Student: The target is the FimD/PapC C-terminal domain-containing protein from Enterobacteriaceae: MADFNTRVGRRVLMTLLYRGLPVPFGAEAKLKEGGSGIVGDDGQVYLTGVPEEGEISVAWSGAKQCTVHYHLAEQPEGASIIMQEEECH

The starting nanobody, numbered sequentially along its chain, is: QVQLVESGGGLVQAGGSLRLSCAASGIISSIAFEGWYRQAPGKERELVAGIVLEIDKPYYADSVKGRFTISRDNAKNTVYLQMNSLKPEDTAVYYCAAYEPNSPEGAYWGQGTQVTVSS

Folding the sequences together gives this model.
Amino acid sequence: MADFNTRVGRRVLMTLLYRGLPVPFGAEAKLKEGGSGIVGDDGQVYLTGVPEEGEISVAWSGAKQCTVHYHLAEQPEGASIIMQEEECH
Amino acid sequence: QVQLVESGGGLVQAGGSLRLSCAASGIISSIAFEGWYRQAPGKERELVAGIVLEIDKPYYADSVKGRFTISRDNAKNTVYLQMNSLKPEDTAVYYCAAYEPNSPEGAYWGQGTQVTVSS
């Protein structure tokens, strides 16, 4: 039986930290593969189409930016959205 | 393409309220995020409030928490910003924006609506 979900990127609610503090509200996070999201409260950003591992470019005002290198954790059965904290360097 | 039309701005006394509306038209099925930004003279445009549509999750800048509420009427494809307890510091042009993750590097923007809060 084909597993159609292994080719679809994951849905992730990611908490982004920069130097130990939440990435600023309104920052733009871009997957290398082309998806993007806007950082909200507490450094949280919702991303879809997220590969199991990769790179996210994060930018905000004044040419401030950082990069996330991530590897998605294996999910417990039943979870449809991965919740994961990442350091942005 | 998506067109956004804001309305509801105006002049109001400090402590007053306004409700902004942003009506979206066109091909809107792939919009992932809608937000209200504002820009005061000499300042950078800043996100005030936004909503992630798939998970119905609102976000607010700290400066407006407890005073502003973002909401969406899906039947009308319209997002609202209810602004209560307005302060002179809220004076700005308010812009509605819609983000489509797969579009060529863009948000769609409205024309802007002026909000002026007098003391």

Tutor: All the structures and outcomes here are computed, and none is measured.

Student: What does F33N+Y99F do? The binder's F33, in CDR1, and Y99, in CDR3, both rest against target I38.

Tutor: It underperforms badly in silico. F99 still meets I38, while N33 hydrogen-bonds to the backbone of target Y46 instead. Losing hydrophobic cover on I38 may be costly, though neither edit is isolated.

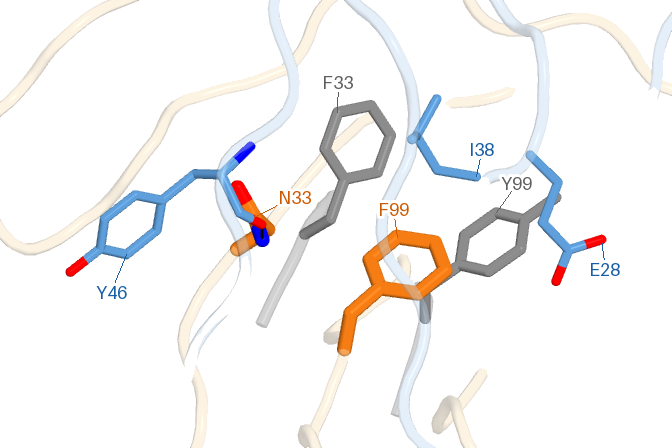
F33N+Y99F near target E28, I38 and Y46, with old side chains gray, new ones orange and target residues blue. Throughout, dashed lines are the polar contacts of just the one model drawn; a bond that most other predictions lack is treated as absent in the text.

Student: And F33L+Y59L? Besides F33, this replaces a CDR2 tyrosine lying against target F25, G40, D41 and Q44.

Tutor: The pair is predicted to be strongly deleterious, and the model cannot place the binder reliably. Leucines may be too small to replace these rings.

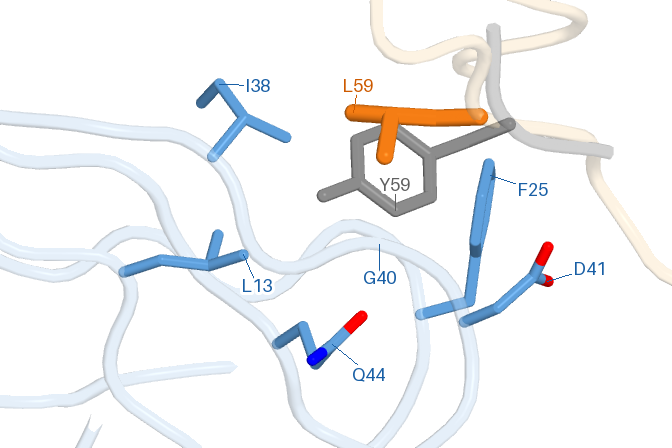
Y59L near target F25, I38, G40, D41 and Q44.

Student: What about E54D+A107F? In CDR2, E54 forms a salt bridge with target R11 and hydrogen-bonds to target Y46. A107, in CDR3, has no consistent partner.

Tutor: This variant outperforms the start in silico and becomes the template. D54 keeps both interactions, F107 reaches target I38, and binder Y59 gains a hydrogen bond to target Q44. The shorter acid, the added hydrophobic contact or both could be responsible.

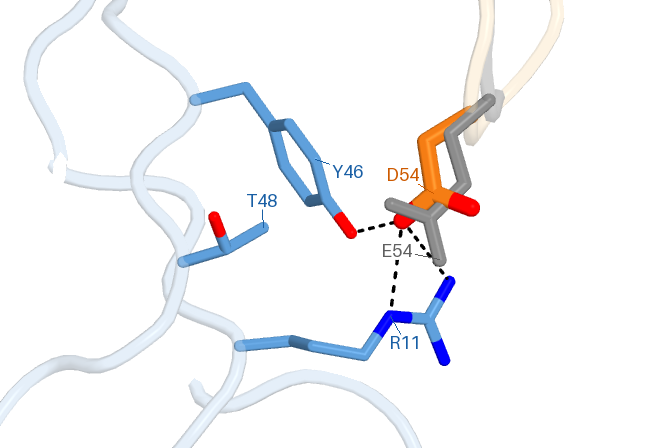
E54D near target R11, Y46 and T48.

Student: Next is D54S+P101Y, changing that acid and a CDR3 proline that sits against target G35 and S36.

Tutor: It is far less likely to bind, by the model, and no dependable pose emerges. Serine cannot form the salt bridge, but the bulky tyrosine may also contribute.

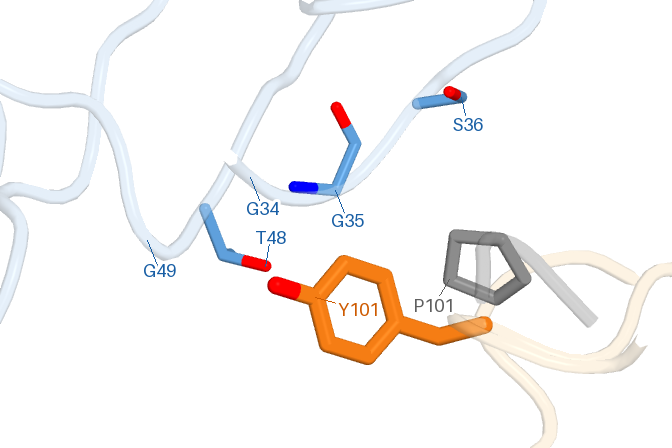
P101Y, overlaid on the template's pose, near target G35, S36 and T48.

Student: How does N102Q fare? This CDR3 asparagine only grazes target G34 and G35.

Tutor: It is predicted to be neutral, so the template stays. Glutamine just brushes G35, apparently adding little.

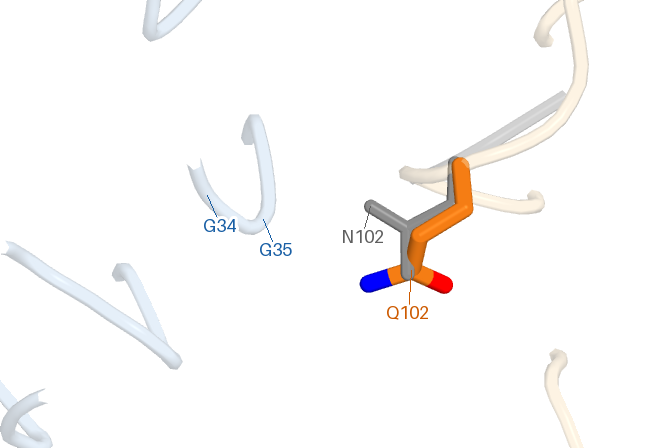
N102Q near target G34 and G35.

Student: What about D54T alone, at the contact with target R11 and Y46?

Tutor: It is predicted to impair binding severely, leaving the pose uncertain. Threonine can hydrogen-bond but has no charge, which suggests the acid's pairing with R11 matters.

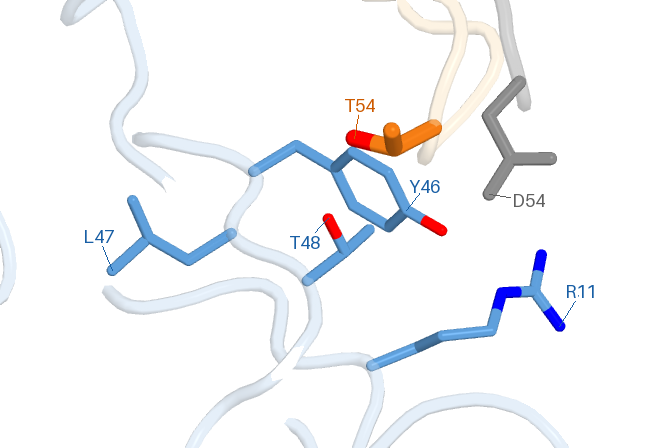
D54T, overlaid on the template's pose, near target R11 and Y46.

Student: And N102Y+F107P? N102 is at the edge of target G34 and G35, and F107 covers target I38.

Tutor: The variant performs about like the template in silico and is not kept. Y102 lies against both glycines and hydrogen-bonds to the backbone of target T48, but P107 gives up I38. A gain and a loss may cancel.

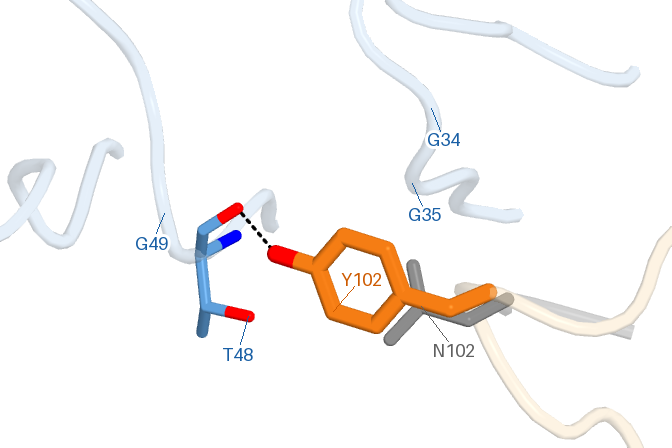
N102Y near target G34, G35, T48 and G49.

Student: What happens with D54Y, putting a ring where the acid meets target R11 and Y46?

Tutor: It underperforms by a wide margin in silico, with no trustworthy placement. As with serine and threonine, the charge is gone, and extra bulk does not seem to compensate.

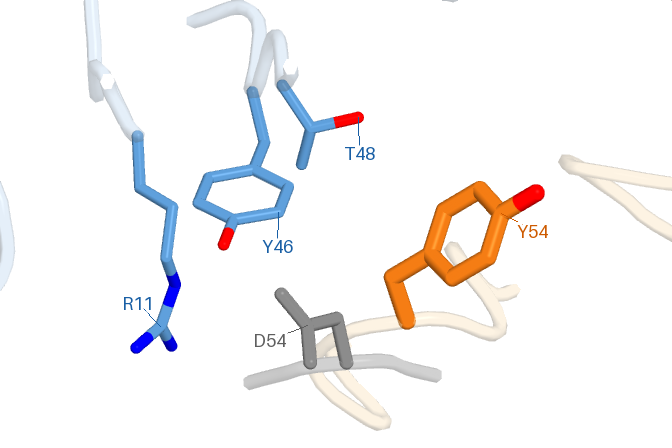
D54Y near target R11, Y46 and T48.

Student: And P101Y by itself, replacing the proline against target G35 and S36?

Tutor: It is predicted to be deleterious. Y101 contacts target T48 instead, so the ring may be too large to sit close to that loop. The drop is smaller than with D54S+P101Y, suggesting the serine hurts too.

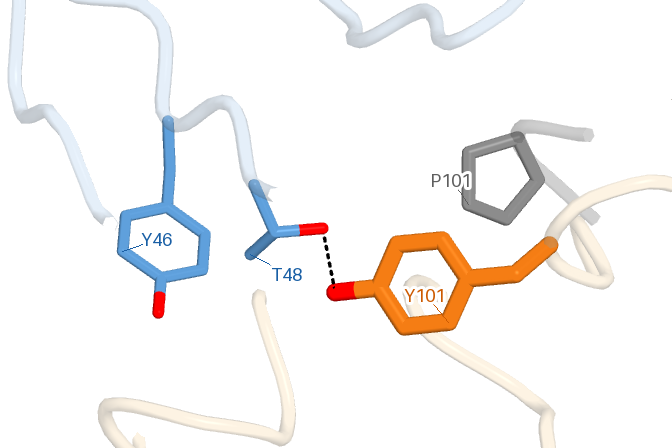
P101Y near target Y46 and T48, with the old binder overlaid on the new pose.

Student: What of P58L+P101N? P58, in CDR2, skims target D41, and P101 still meets target G35 and S36.

Tutor: The pair is predicted to improve binding and becomes the template. L58 has no lasting contact, and N101 only brushes target S36 and T48. Elsewhere, binder Y59 trades target D41 and Q44 contacts for I38, hydrogen-bonding to its backbone, and framework E44 reaches target S61. The benefit may therefore be indirect, and neither edit can be singled out.

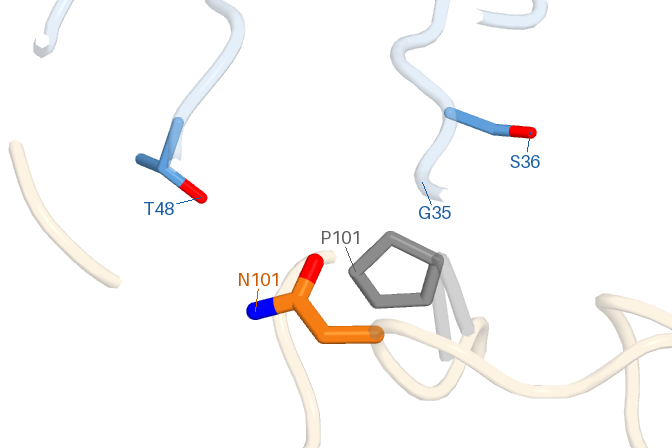
P101N near target G35, S36 and T48.

Student: Then K57N+Y99R? K57, in CDR2, lightly touches target Q44, while Y99 now hydrogen-bonds to target S36.

Tutor: This is much less likely to bind, by the model. N57 loses touch with the target. R99 forms a salt bridge with target E28 but also approaches the positive target K30, so repulsion or the missing ring may outweigh that gain.

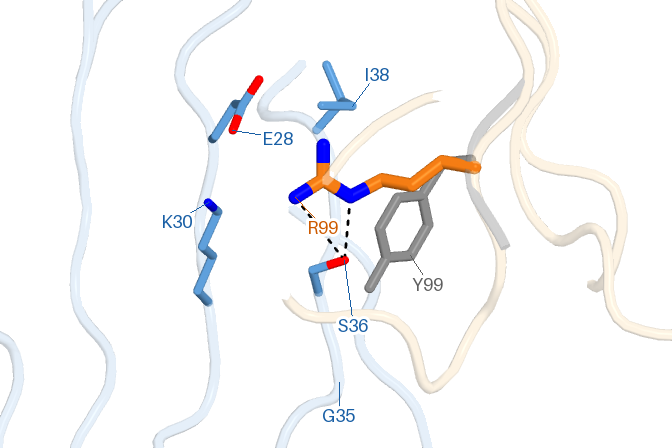
Y99R near target E28, K30 and S36.

Student: How about F33M+F107L, replacing both phenylalanines on target I38?

Tutor: It underperforms heavily in silico. M33 keeps the contact, L107 merely grazes target E28, and binder Y59 loses its hold on I38. Hydrophobicity alone seems insufficient here, so ring shape may matter.

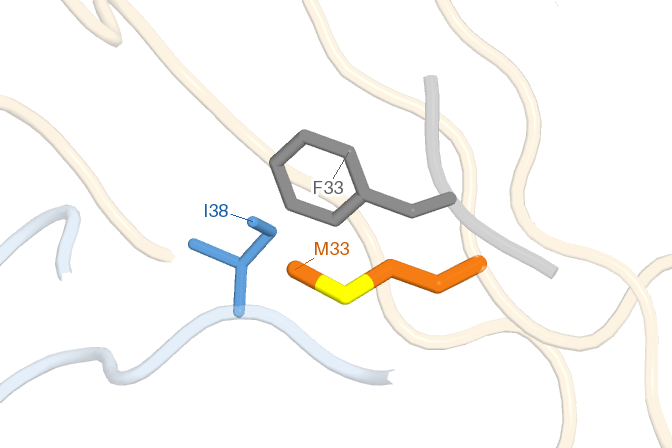
F33M near target I38.

Student: And N102I, where the asparagine just reaches target G34?

Tutor: The predicted effect is neutral, and the template is unchanged. I102 finds no regular partner, but there is apparently little to lose.

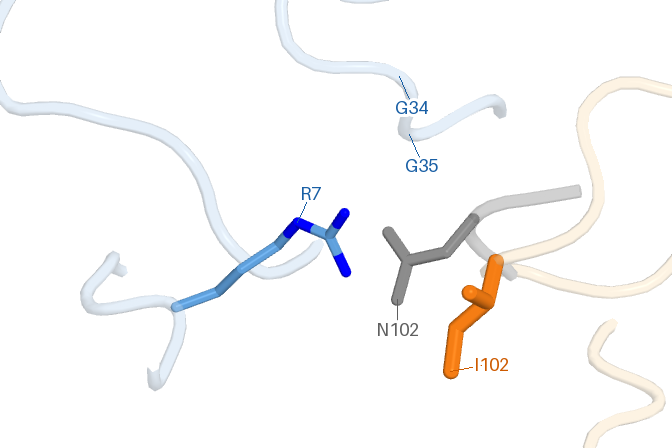
N102I near target G34 and G35.

Student: What does D54E+Y99N do? D54 engages target R11 and Y46, and Y99 engages target S36.

Tutor: It is predicted to impair binding. E54 keeps Y46 but loses the salt bridge, N99 still hydrogen-bonds to S36, and binder Y59 leaves target I38. Glutamate does reach R11 in the starting design, so its length alone is an incomplete explanation, and the lost ring may contribute.

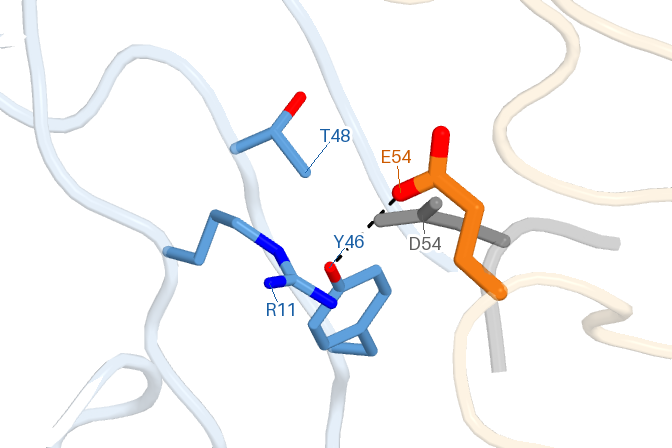
D54E near target R11, Y46 and T48.

Student: And F33L+N101W? F33 covers target I38, and N101 skims target S36 and T48.

Tutor: Together they are predicted to be highly deleterious. L33 still touches I38 and W101 lies against target T48 and G49, but binder Y59 again slips off I38. Both edits are suspect, given the earlier results with leucine at 33 and a ring at 101.

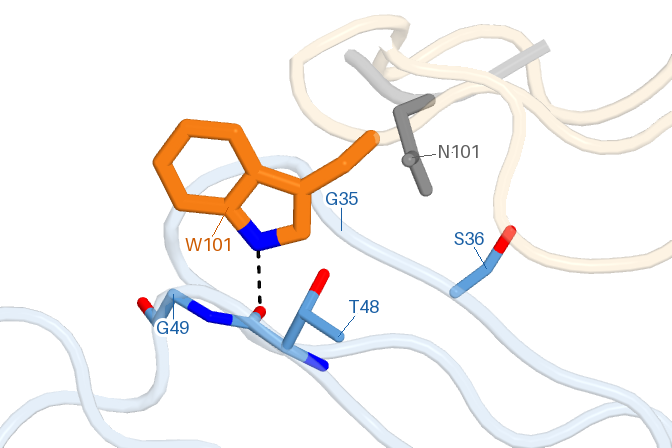
N101W near target G35, S36, T48 and G49.

Student: What about Y59R+Y99L? Y59 spans target F25, I38, V39 and G40, and Y99 bonds to target S36.

Tutor: Binding is far less likely, by the model, which settles on no reliable arrangement. Arginine probably suits that largely nonpolar patch poorly, and leucine cannot make Y99's side-chain hydrogen bonds.

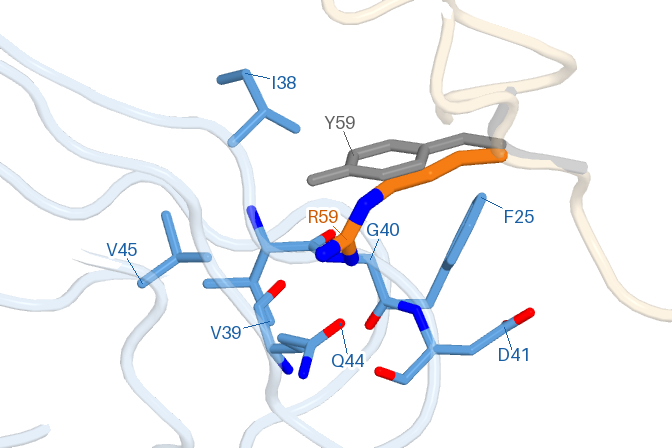
Y59R, overlaid on the template's pose, near target F25, I38, V39 and G40.

Student: Next is F33W+Y99S, at the contacts with target I38 and S36 respectively.

Tutor: It underperforms sharply in silico. W33 retains I38, S99 hardly reaches S36, and binder Y59 loses target I38 and V39. Tryptophan may crowd the site, or serine may be too short to fill it.

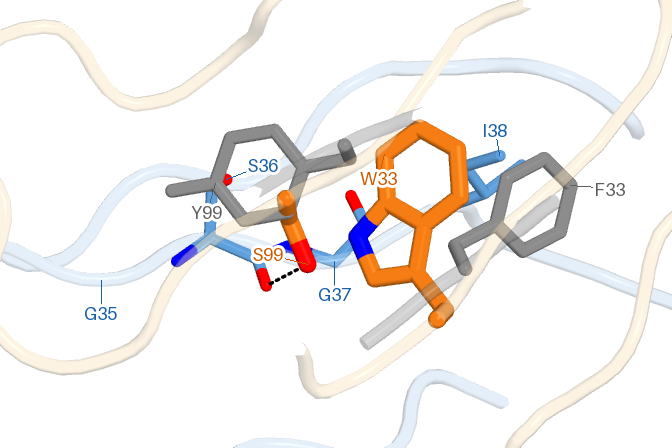
F33W+Y99S near target G35, S36, G37 and I38.

Student: And N102Y alone, from that faint contact with target G34?

Tutor: It is predicted to be beneficial and becomes the template. Y102 lies over target G34 and G35 and hydrogen-bonds to target T48, while binder Y99 gains a hydrogen bond to target E28. Glycines leave backbone exposed, which probably suits a flat ring. This fits F107P masking a gain earlier, although that template was different.

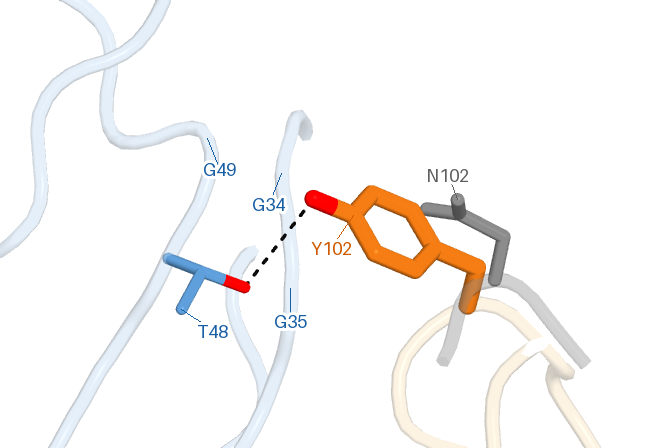
N102Y near target G34, G35, T48 and G49.

Student: What about I55L+Y99F? I55, in CDR2, leans on target Y46. Y99 bonds to target E28 and contacts target S36, G37 and I38.

Tutor: The variant is less likely to bind, by the model. L55 keeps Y46 and F99 keeps S36 through I38, but the E28 bond disappears, as do binder N101's contacts with target G35 and S36. The missing hydroxyl is a plausible cause, though I55L may share the blame.

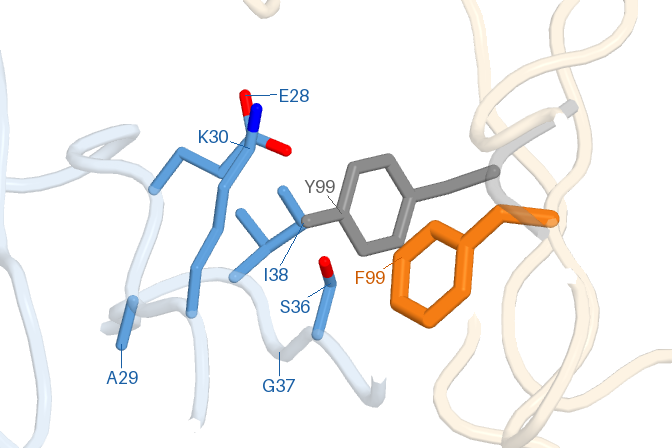
Y99F near target E28, S36, G37 and I38.

Student: Which design is best overall?

Tutor: The one carrying E54D+P58L+P101N+N102Y+A107F, which far outperforms the start in silico and has a confidently predicted interface: QVQLVESGGGLVQAGGSLRLSCAASGIISSIAFEGWYRQAPGKERELVAGIVLDIDKLYYADSVKGRFTISRDNAKNTVYLQMNSLKPEDTAVYYCAAYENYSPEGFYWGQGTQVTVSS

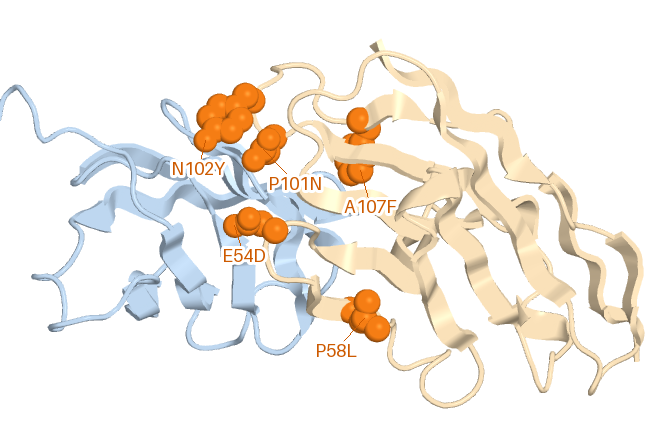
The final complex, with the target pale blue, the binder pale orange and side chains that differ from the start as orange spheres.

Student: So what does this target want from a binder?

Tutor: The predictions favor an acid at binder position 54, with aspartate in the best design, facing target R11 and Y46, and hydrophobic V52 and I55 alongside. They favor phenylalanines at 33 and 107 around target I38, and tyrosine at 59 across target F25 and I38 to G40. Tyrosines at 99 and 102 combine flat rings with hydrogen bonds to target E28 and T48, while a compact residue at 101 fits beside target G35 and S36. In the framework, L47 and A61 meet target F25 and K65 pairs with target D41, though none of these is varied.

The predictions disfavor uncharged residues at 54 and large rings at 101. Every variant replacing F33, Y59 or Y99 also underperforms in silico, but each carries a second edit, so those individual preferences are less certain.